Client: The target is an ANTAR domain-containing protein from Pseudonocardia: MPDDLDPSRPDEASRESALLERVEQLETALRSRPAIEQAKGMIMMVHRCDDEQAFRVLIAVSQSSNRKLREVAGEIVAALPADKPLPPDIAAAFDNEVRRLQAAERALDS

The starting design is a 90-residue minibinder: MSKSNKSKLEKEIEKVIKLSEENIKELKKRKKSAKNKKMKKVVVKLFINYYGPPILELKDIVVEAYKEGLISEKTYKRMMKVAKELLKIQ

The two are predicted to dock like this:
Amino acid sequence: MPDDLDPSRPDEASRESALLERVEQLETALRSRPAIEQAKGMIMMVHRCDDEQAFRVLIAVSQSSNRKLREVAGEIVAALPADKPLPPDIAAAFDNEVRRLQAAERALDS
Amino acid sequence: MSKSNKSKLEKEIEKVIKLSEENIKELKKRKKSAKNKKMKKVVVKLFINYYGPPILELKDIVVEAYKEGLISEKTYKRMMKVAKELLKIQ
């Protein structure tokens, strides 16, 4: 019989259970397709802005295009690196917000 | 635990390793379709920022589980291959 009731033995069973819990927590992160975080990161790197500025660009585009935030982010992530056209309503709104962002970024660099 | 009946831990590890492999495959696809070198660097950086930490934590878990005799050598080697691929895409 295993010594499951021995204080020195519960560490092995507890360790396996702790490892399982850690692995289960990673499944969510590795299964997800974080379109919003990816779009924010893309905007931040291409246009040299911070996280809040990138998020505000996405919110403004979502509001002006009347599309869900995740949908807007997904379209940007798919199109921007491959130089593919965005849907016209998203393209117009995104171009406007990027111009506003670039003006603010230029002011900070000087 | 029986080798013919993998533990819940090993089954879950294999599932998450598979997710890691699928994510790396998708990254390689995005990197290939990116329009220029700058955009290739952007897609890689975004992948590493989001998926890098959980893949490295998974590697640490797998190393620990293997040292404790909780998973097979096959599962361990599969994870080490994923870790090597992660380093190569940086």

Where do they meet?

Consultant: The binder's first two helices lie along a helical stretch of the target, where hydrophobic L19, L20, V23, L26 and L30 are bordered by charged R15, R22, E24 and E27. The binder's connecting loop and the start of its second helix reach target M42, M45 and P81. All structures and binding outcomes here are computed rather than measured.

Client: Is binding diminished in the binder's E12->Q mutant?

Consultant: No, predicted binding is undiminished. In the first helix, binder E12 rests against target L20, V23 and E24, close to the negative charges of E24 and E27. Glutamine keeps the packing, removes the like charge and hydrogen-bonds to target E27, yet brings no clear benefit. The starting design remains our reference, the best so far.

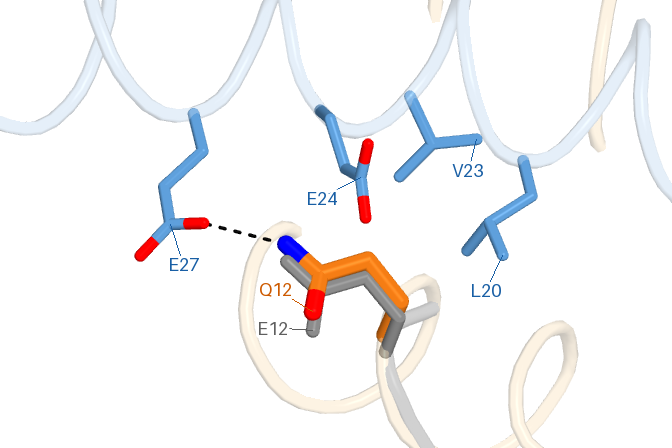
E12->Q is shown with the old side chain in gray, the new one in orange, and target L20, V23, E24 and E27 in blue. Throughout, dashed lines are the polar contacts of just the one model drawn; only those that persist from model to model count as bonds in the text.

Client: Tell me whether K41->Y affects binding.

Consultant: It seems to: predicted binding improves. Binder K41, in the second helix, has no lasting target contact, whereas tyrosine lies against target M45. An aromatic ring is a good partner for methionine, which may explain the gain. This mutant becomes the reference.

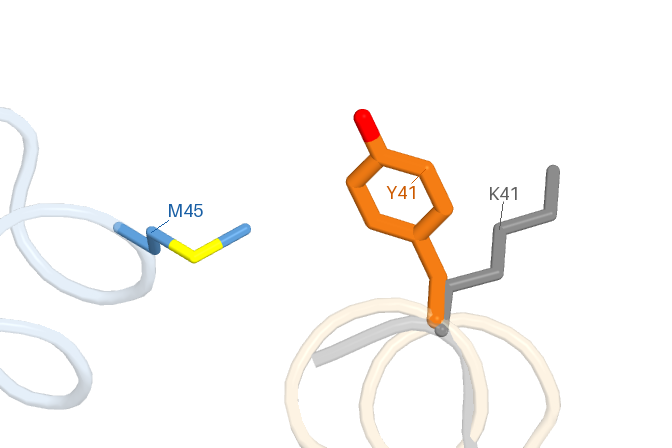
K41->Y is shown with target M45.

Client: On this new reference, is E12->Q expected to enhance or reduce affinity?

Consultant: It is expected to do neither. Glutamine again keeps the packing and hydrogen-bonds to target E27. Binder R30 also gains a hydrogen bond to the backbone of target V77, and binder L70 meets the target's own E12. These additions make little difference, so the substitution is left out.

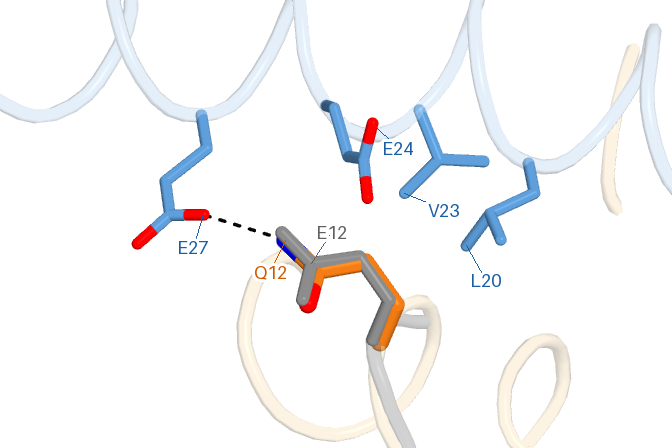
E12->Q is shown with target L20, V23, E24 and E27.

Client: Would you label R30->F a gain, a loss or neutral for binding?

Consultant: A predicted loss. Binder R30, in the first helix, only grazes target Q38 and V77, and phenylalanine only grazes target P81. Binder Y50 gains contact with target R33, but binder Y50 and Y51 both lose hydrogen bonds to target S32. The cost may lie in that rearrangement rather than in the ring itself. Arginine stays.

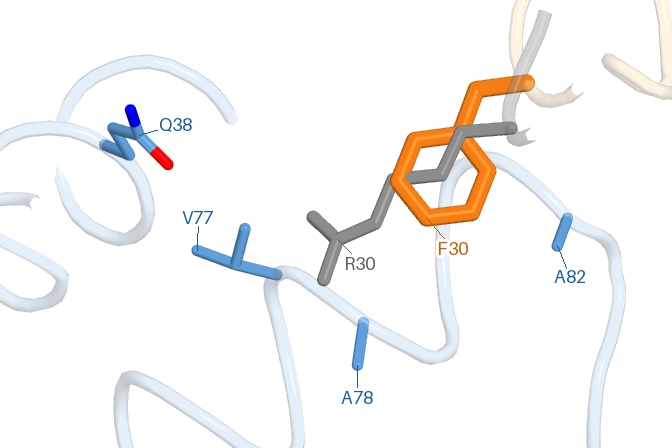
R30->F is shown with target Q38, V77, A78 and A82.

Client: Does L27->N/N49->K/L87->D make the association less stable?

Consultant: No, the modelled association becomes more stable. These positions, one in each binder helix, have no persistent target contact before or after. Elsewhere, binder R30, A34 and Y50 gain packing against target V77, P81 and E37, respectively, while binder V16, L19 and N23 each give up an interaction. The effect seems indirect, and no single substitution can be credited. All three enter the reference.

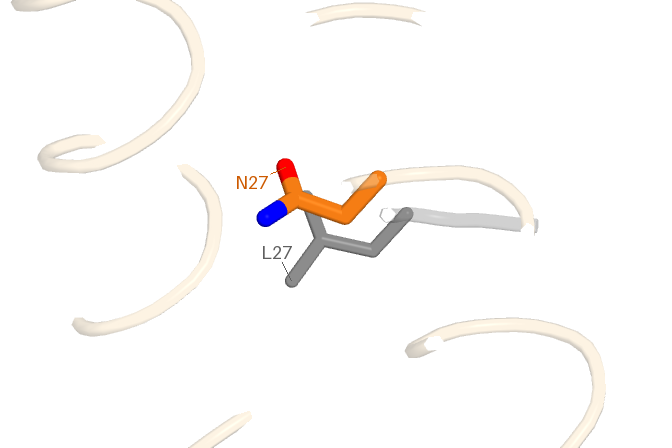
L27->N is shown with no target residue near enough to draw.

Client: Does the A34->M mutant still hold onto the target as well as before?

Consultant: No, it is predicted to hold on far less well. Binder A34, in the connecting loop, sits against target P81, and methionine loses that contact. Neighboring binder K35 also loses its backbone-to-backbone hydrogen bond with target P81 and its contact with target D83. The larger side chain probably unseats the loop, so alanine stays.

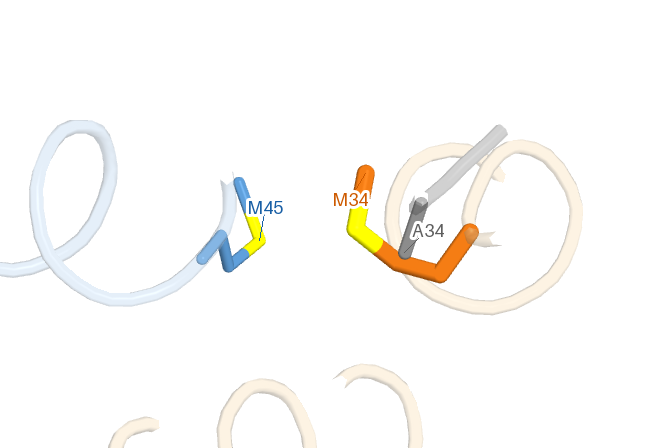
A34->M is shown with target M45, with the old binder overlaid on the new pose.

Client: Is binding diminished with E68->R?

Consultant: No, it is computed to be about the same. Binder E68, in the second helix, forms a salt bridge with target R15. Arginine puts a like charge there but still packs against R15, and binder I61 gains contact with target L19. The bridge appears dispensable, and the reference is unchanged.

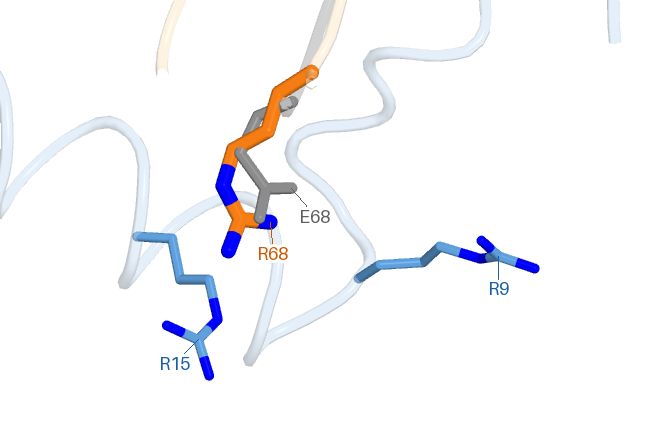
E68->R is shown with target R9 and R15.

Client: Tell me whether L58->V affects binding.

Consultant: It doesn't appear to in the predictions. Binder L58, in the second helix, rests on target L26, while the shorter valine just brushes target L26 and L30. Among other shifts, binder K8 gains a salt bridge to target E24 as binder K15 loses one to target E27. The changes may offset each other, and leucine stays.

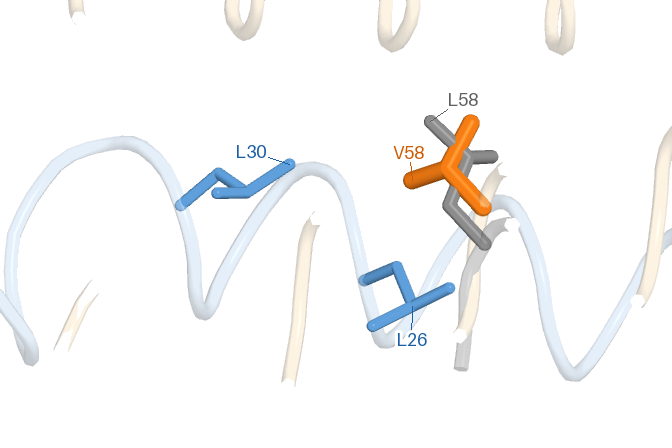
L58->V is shown with target L26 and L30.

Client: Is Y50->Q expected to be affinity-enhancing or affinity-reducing?

Consultant: It is expected to be reducing. Binder Y50, in the second helix, covers target P34 and E37, whereas glutamine meets target R33. Binder R30, A34 and Y51 lose their respective contacts with target V77, P81 and P34, although binder K45 and L46 gain target M45. The broad ring plausibly helps seat this side of the binder, and it is retained.

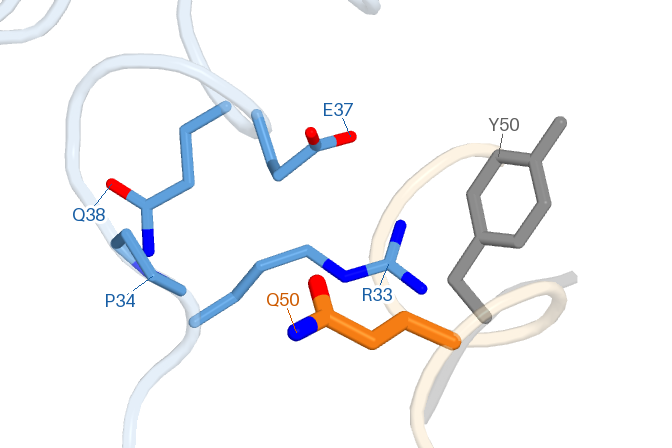
Y50->Q is shown with target R33, P34, E37 and Q38.

Client: Is A34->I a gain, a loss or neutral?

Consultant: A large predicted loss. Isoleucine still touches target P81, and some contacts appear elsewhere, but binder R30 leaves target V77. As with methionine, binder K35 loses its backbone hydrogen bond to target P81 and its contact with target D83. That shared loss suggests the loop needs a small residue here to bring the backbones together. Alanine stays.

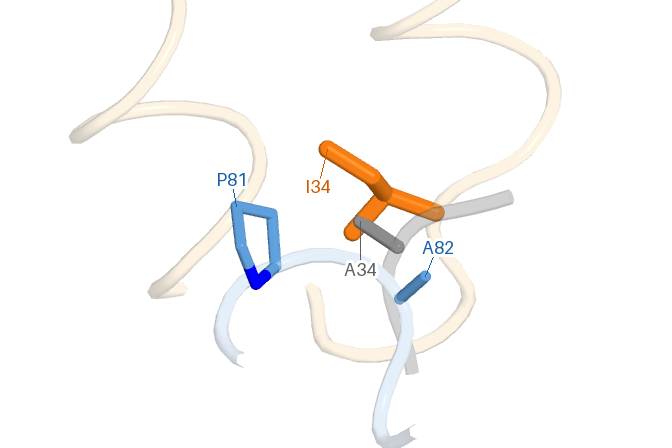
A34->I is shown with target P81 and A82.

Client: Does E57->L/L58->R/L70->N make the association less stable?

Consultant: Yes, it is predicted to be far less stable. In the reference, binder E57 forms a salt bridge with target R22, binder E57 and L58 touch target L26, and binder L70, in a loop, touches target E12 and E16. The mutant cannot be placed reliably, so its contacts are unknown. Losing the bridge and putting a charge beside target L26 could both hurt, but the effects cannot be separated. None of these substitutions is kept.

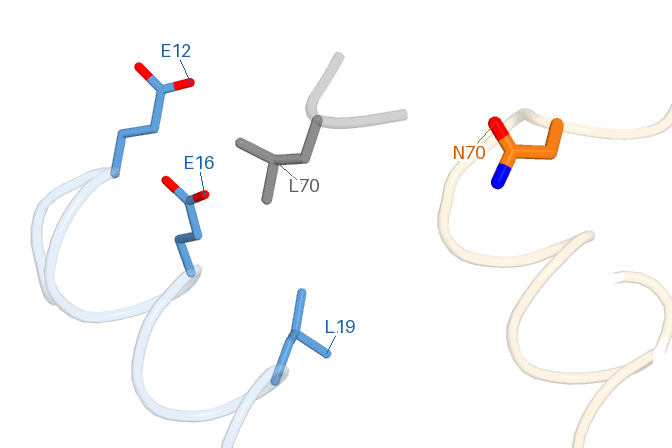
L70->N is shown with target E12, E16 and L19, with the mutant overlaid on the earlier design's pose.

Client: Does the V42->L mutant hold onto the target as well as before?

Consultant: Yes, and even better by prediction. In the reference, binder V42 in the second helix touches only target M45, while leucine reaches both M42 and M45. Its flexible, slightly longer hydrophobic side chain seems to fit this methionine patch. This mutant becomes the reference.

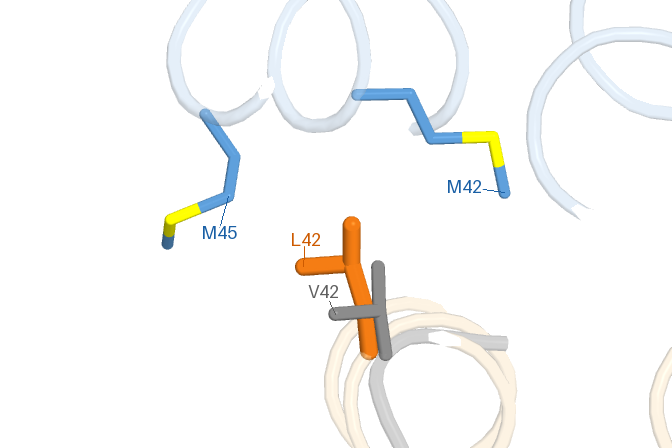
V42->L is shown with target M42 and M45.

Client: Is binding diminished in the N23->D mutant?

Consultant: Yes, predicted binding is greatly diminished. Binder N23, in the first helix, only skims target L30, and the mutant has no dependable placement. So light a contact does not explain the size of the loss, though a charge beside a hydrophobic surface may be costly. Asparagine stays.

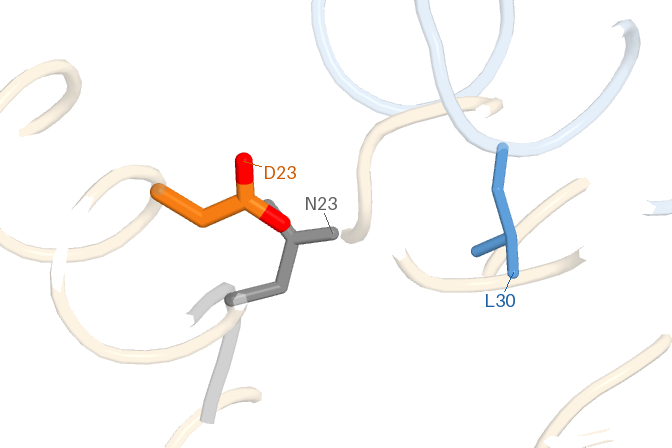
N23->D is shown with target L30, with the mutant overlaid on the earlier design's pose.

Client: Tell me whether L9->I/L42->Y/Y51->N affects binding.

Consultant: It seems to: modelled binding weakens sharply. Binder L9, in the first helix, contacts target E16, L19 and L20. In the second, binder L42 meets the target's methionine patch and binder Y51 spans target L30, P34 and Q38. How the mutant sits is uncertain. Reshaping three packing sites may spoil the fit, but no one substitution can be blamed, and none is kept.

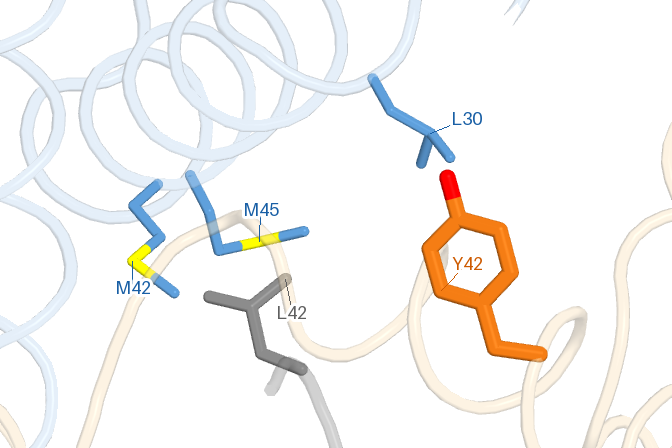
L42->Y is shown with target L30, M42 and M45, with the mutant overlaid on the earlier design's pose.

Client: Should we expect N23->M/L42->F/E64->M to enhance or reduce affinity?

Consultant: Expect it to be reduced. Binder M23 loses asparagine's light touch on target L30, while binder F42 keeps target M42 and M45 and adds G41. Binder E64, in the second helix, contacts target L19 and forms a salt bridge with target R22, but methionine hardly reaches either. Those losses may outweigh the ring's added contact, though the causes are entangled. The reference stands.

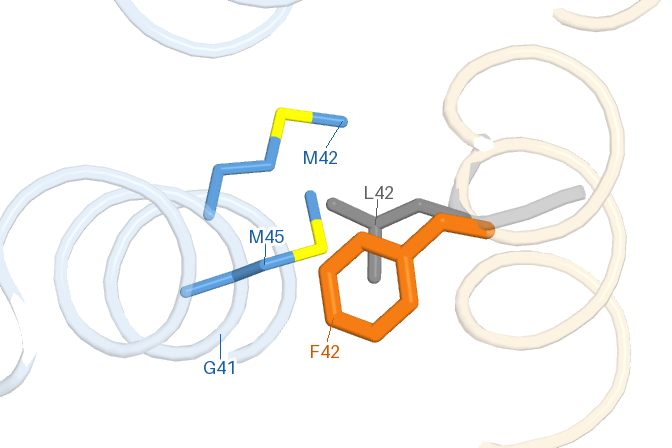
L42->F is shown with target G41, M42 and M45.

Client: How would you label S33->A: gain, loss or neutral?

Consultant: Neutral, by prediction. At the end of the binder's first helix, serine and alanine both just graze target A82, so the hydroxyl seems to contribute little. Serine stays.

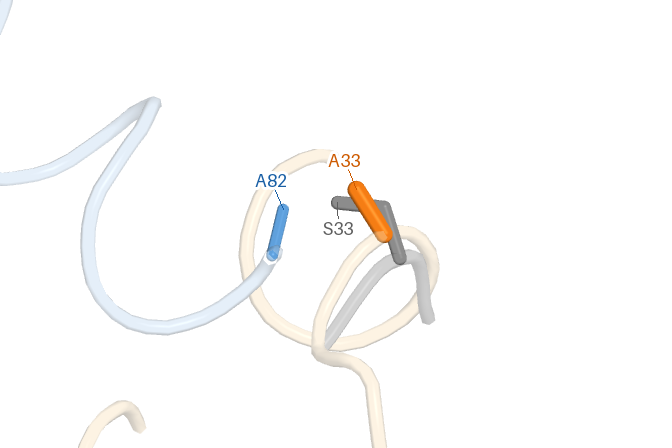
S33->A is shown with target A82.

Client: On the present reference, does R30->F make the association less stable?

Consultant: No, computed stability is about the same. Binder R30 now rests on target V77. Phenylalanine keeps that contact and adds target A78, while binder V43 gains target M42. The contrast with the earlier loss suggests that the ring's effect depends on how the surrounding binder sits. It is not carried forward.

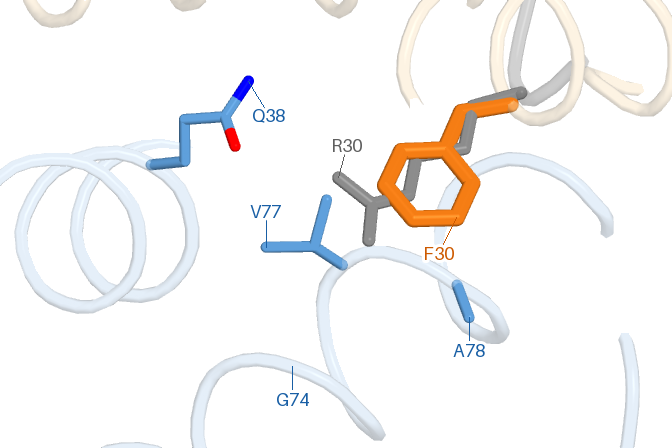
R30->F is shown with target Q38, G74, V77 and A78.

Client: Does the Y51->K/I55->V/E64->D mutant still hold on as well?

Consultant: No, its predicted hold is far weaker. In the reference's second helix, Y51 covers target L30, P34 and Q38, binder I55 brushes target L30, and binder E64 pairs with target R22. No trustworthy arrangement emerges for the mutant. Trading a ring for a charge and shortening two side chains could undermine both packing and pairing, but their shares are unknown. All three are dropped.

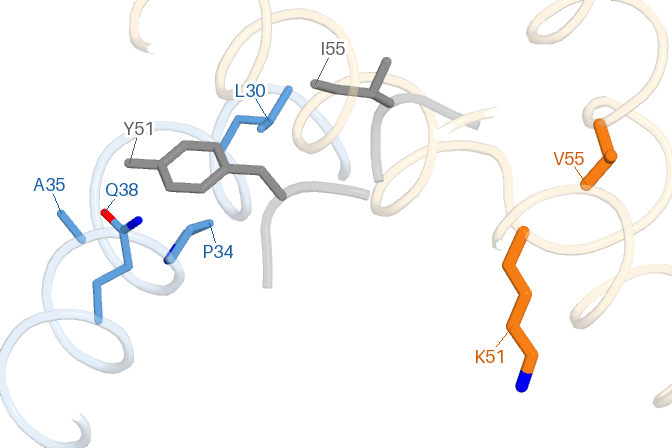
Y51->K/I55->V is shown with target L30, P34, A35 and Q38, with the mutant overlaid on the earlier design's pose.

Client: Is binding diminished with E68->D?

Consultant: No, it is predicted to be undiminished. The shorter aspartate loses glutamate's packing against target R15, but keeps that salt bridge and adds one to target R9. With arginine also tolerated, charge at binder position 68 seems to matter little. Glutamate stays.

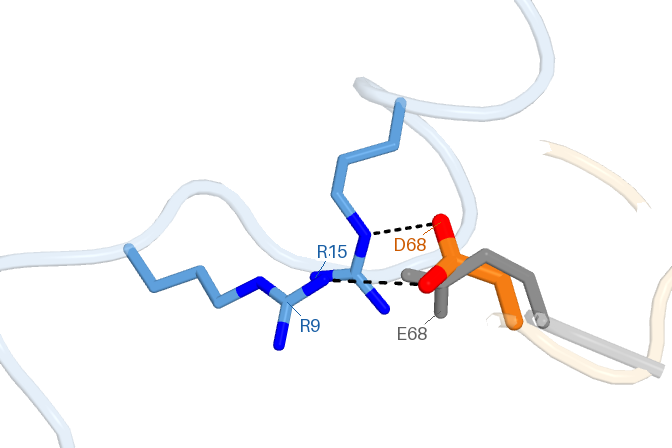
E68->D is shown with target R9 and R15.

Client: Which design comes out best overall?

Consultant: The one carrying L27->N/K41->Y/V42->L/N49->K/L87->D. It is predicted to bind far better than the start, and its interface is modelled with confidence. Its sequence is: MSKSNKSKLEKEIEKVIKLSEENIKENKKRKKSAKNKKMKYLVVKLFIKYYGPPILELKDIVVEAYKEGLISEKTYKRMMKVAKELDKIQ

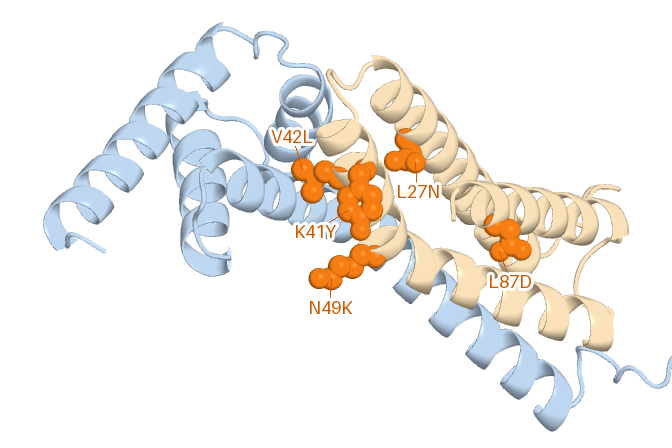
The whole final complex is shown with the target in pale blue, the binder in pale orange, and side chains that differ from the start as orange spheres.

Client: What does this target want from a binder?

Consultant: The predictions favor hydrophobic coverage of the target from L19 to L30, supplied by binder residues including L9, I13, L19, L58 and I61, with acidic binder E57 and E64 facing target R22. They favor aromatic rings at binder positions 50 and 51, around target P34, though only Y50 is tested alone. Near target M42 and M45, they prefer leucine to valine at binder position 42 and tyrosine to lysine at 41, although that tyrosine's contact does not persist in the final complex. The binder's N27, K49 and D87 are favored as a group, apparently indirectly.

They also favor a small residue at binder position 34, with the backbone of binder K35 bonded to target P81. The substitutions tried at binder positions 12, 30, 33 and 68 offer no predicted gain. Above all, the predictions argue against bulk at binder position 34, a negative charge at 23, giving up the ring at 50, and replacing several established contact residues at once.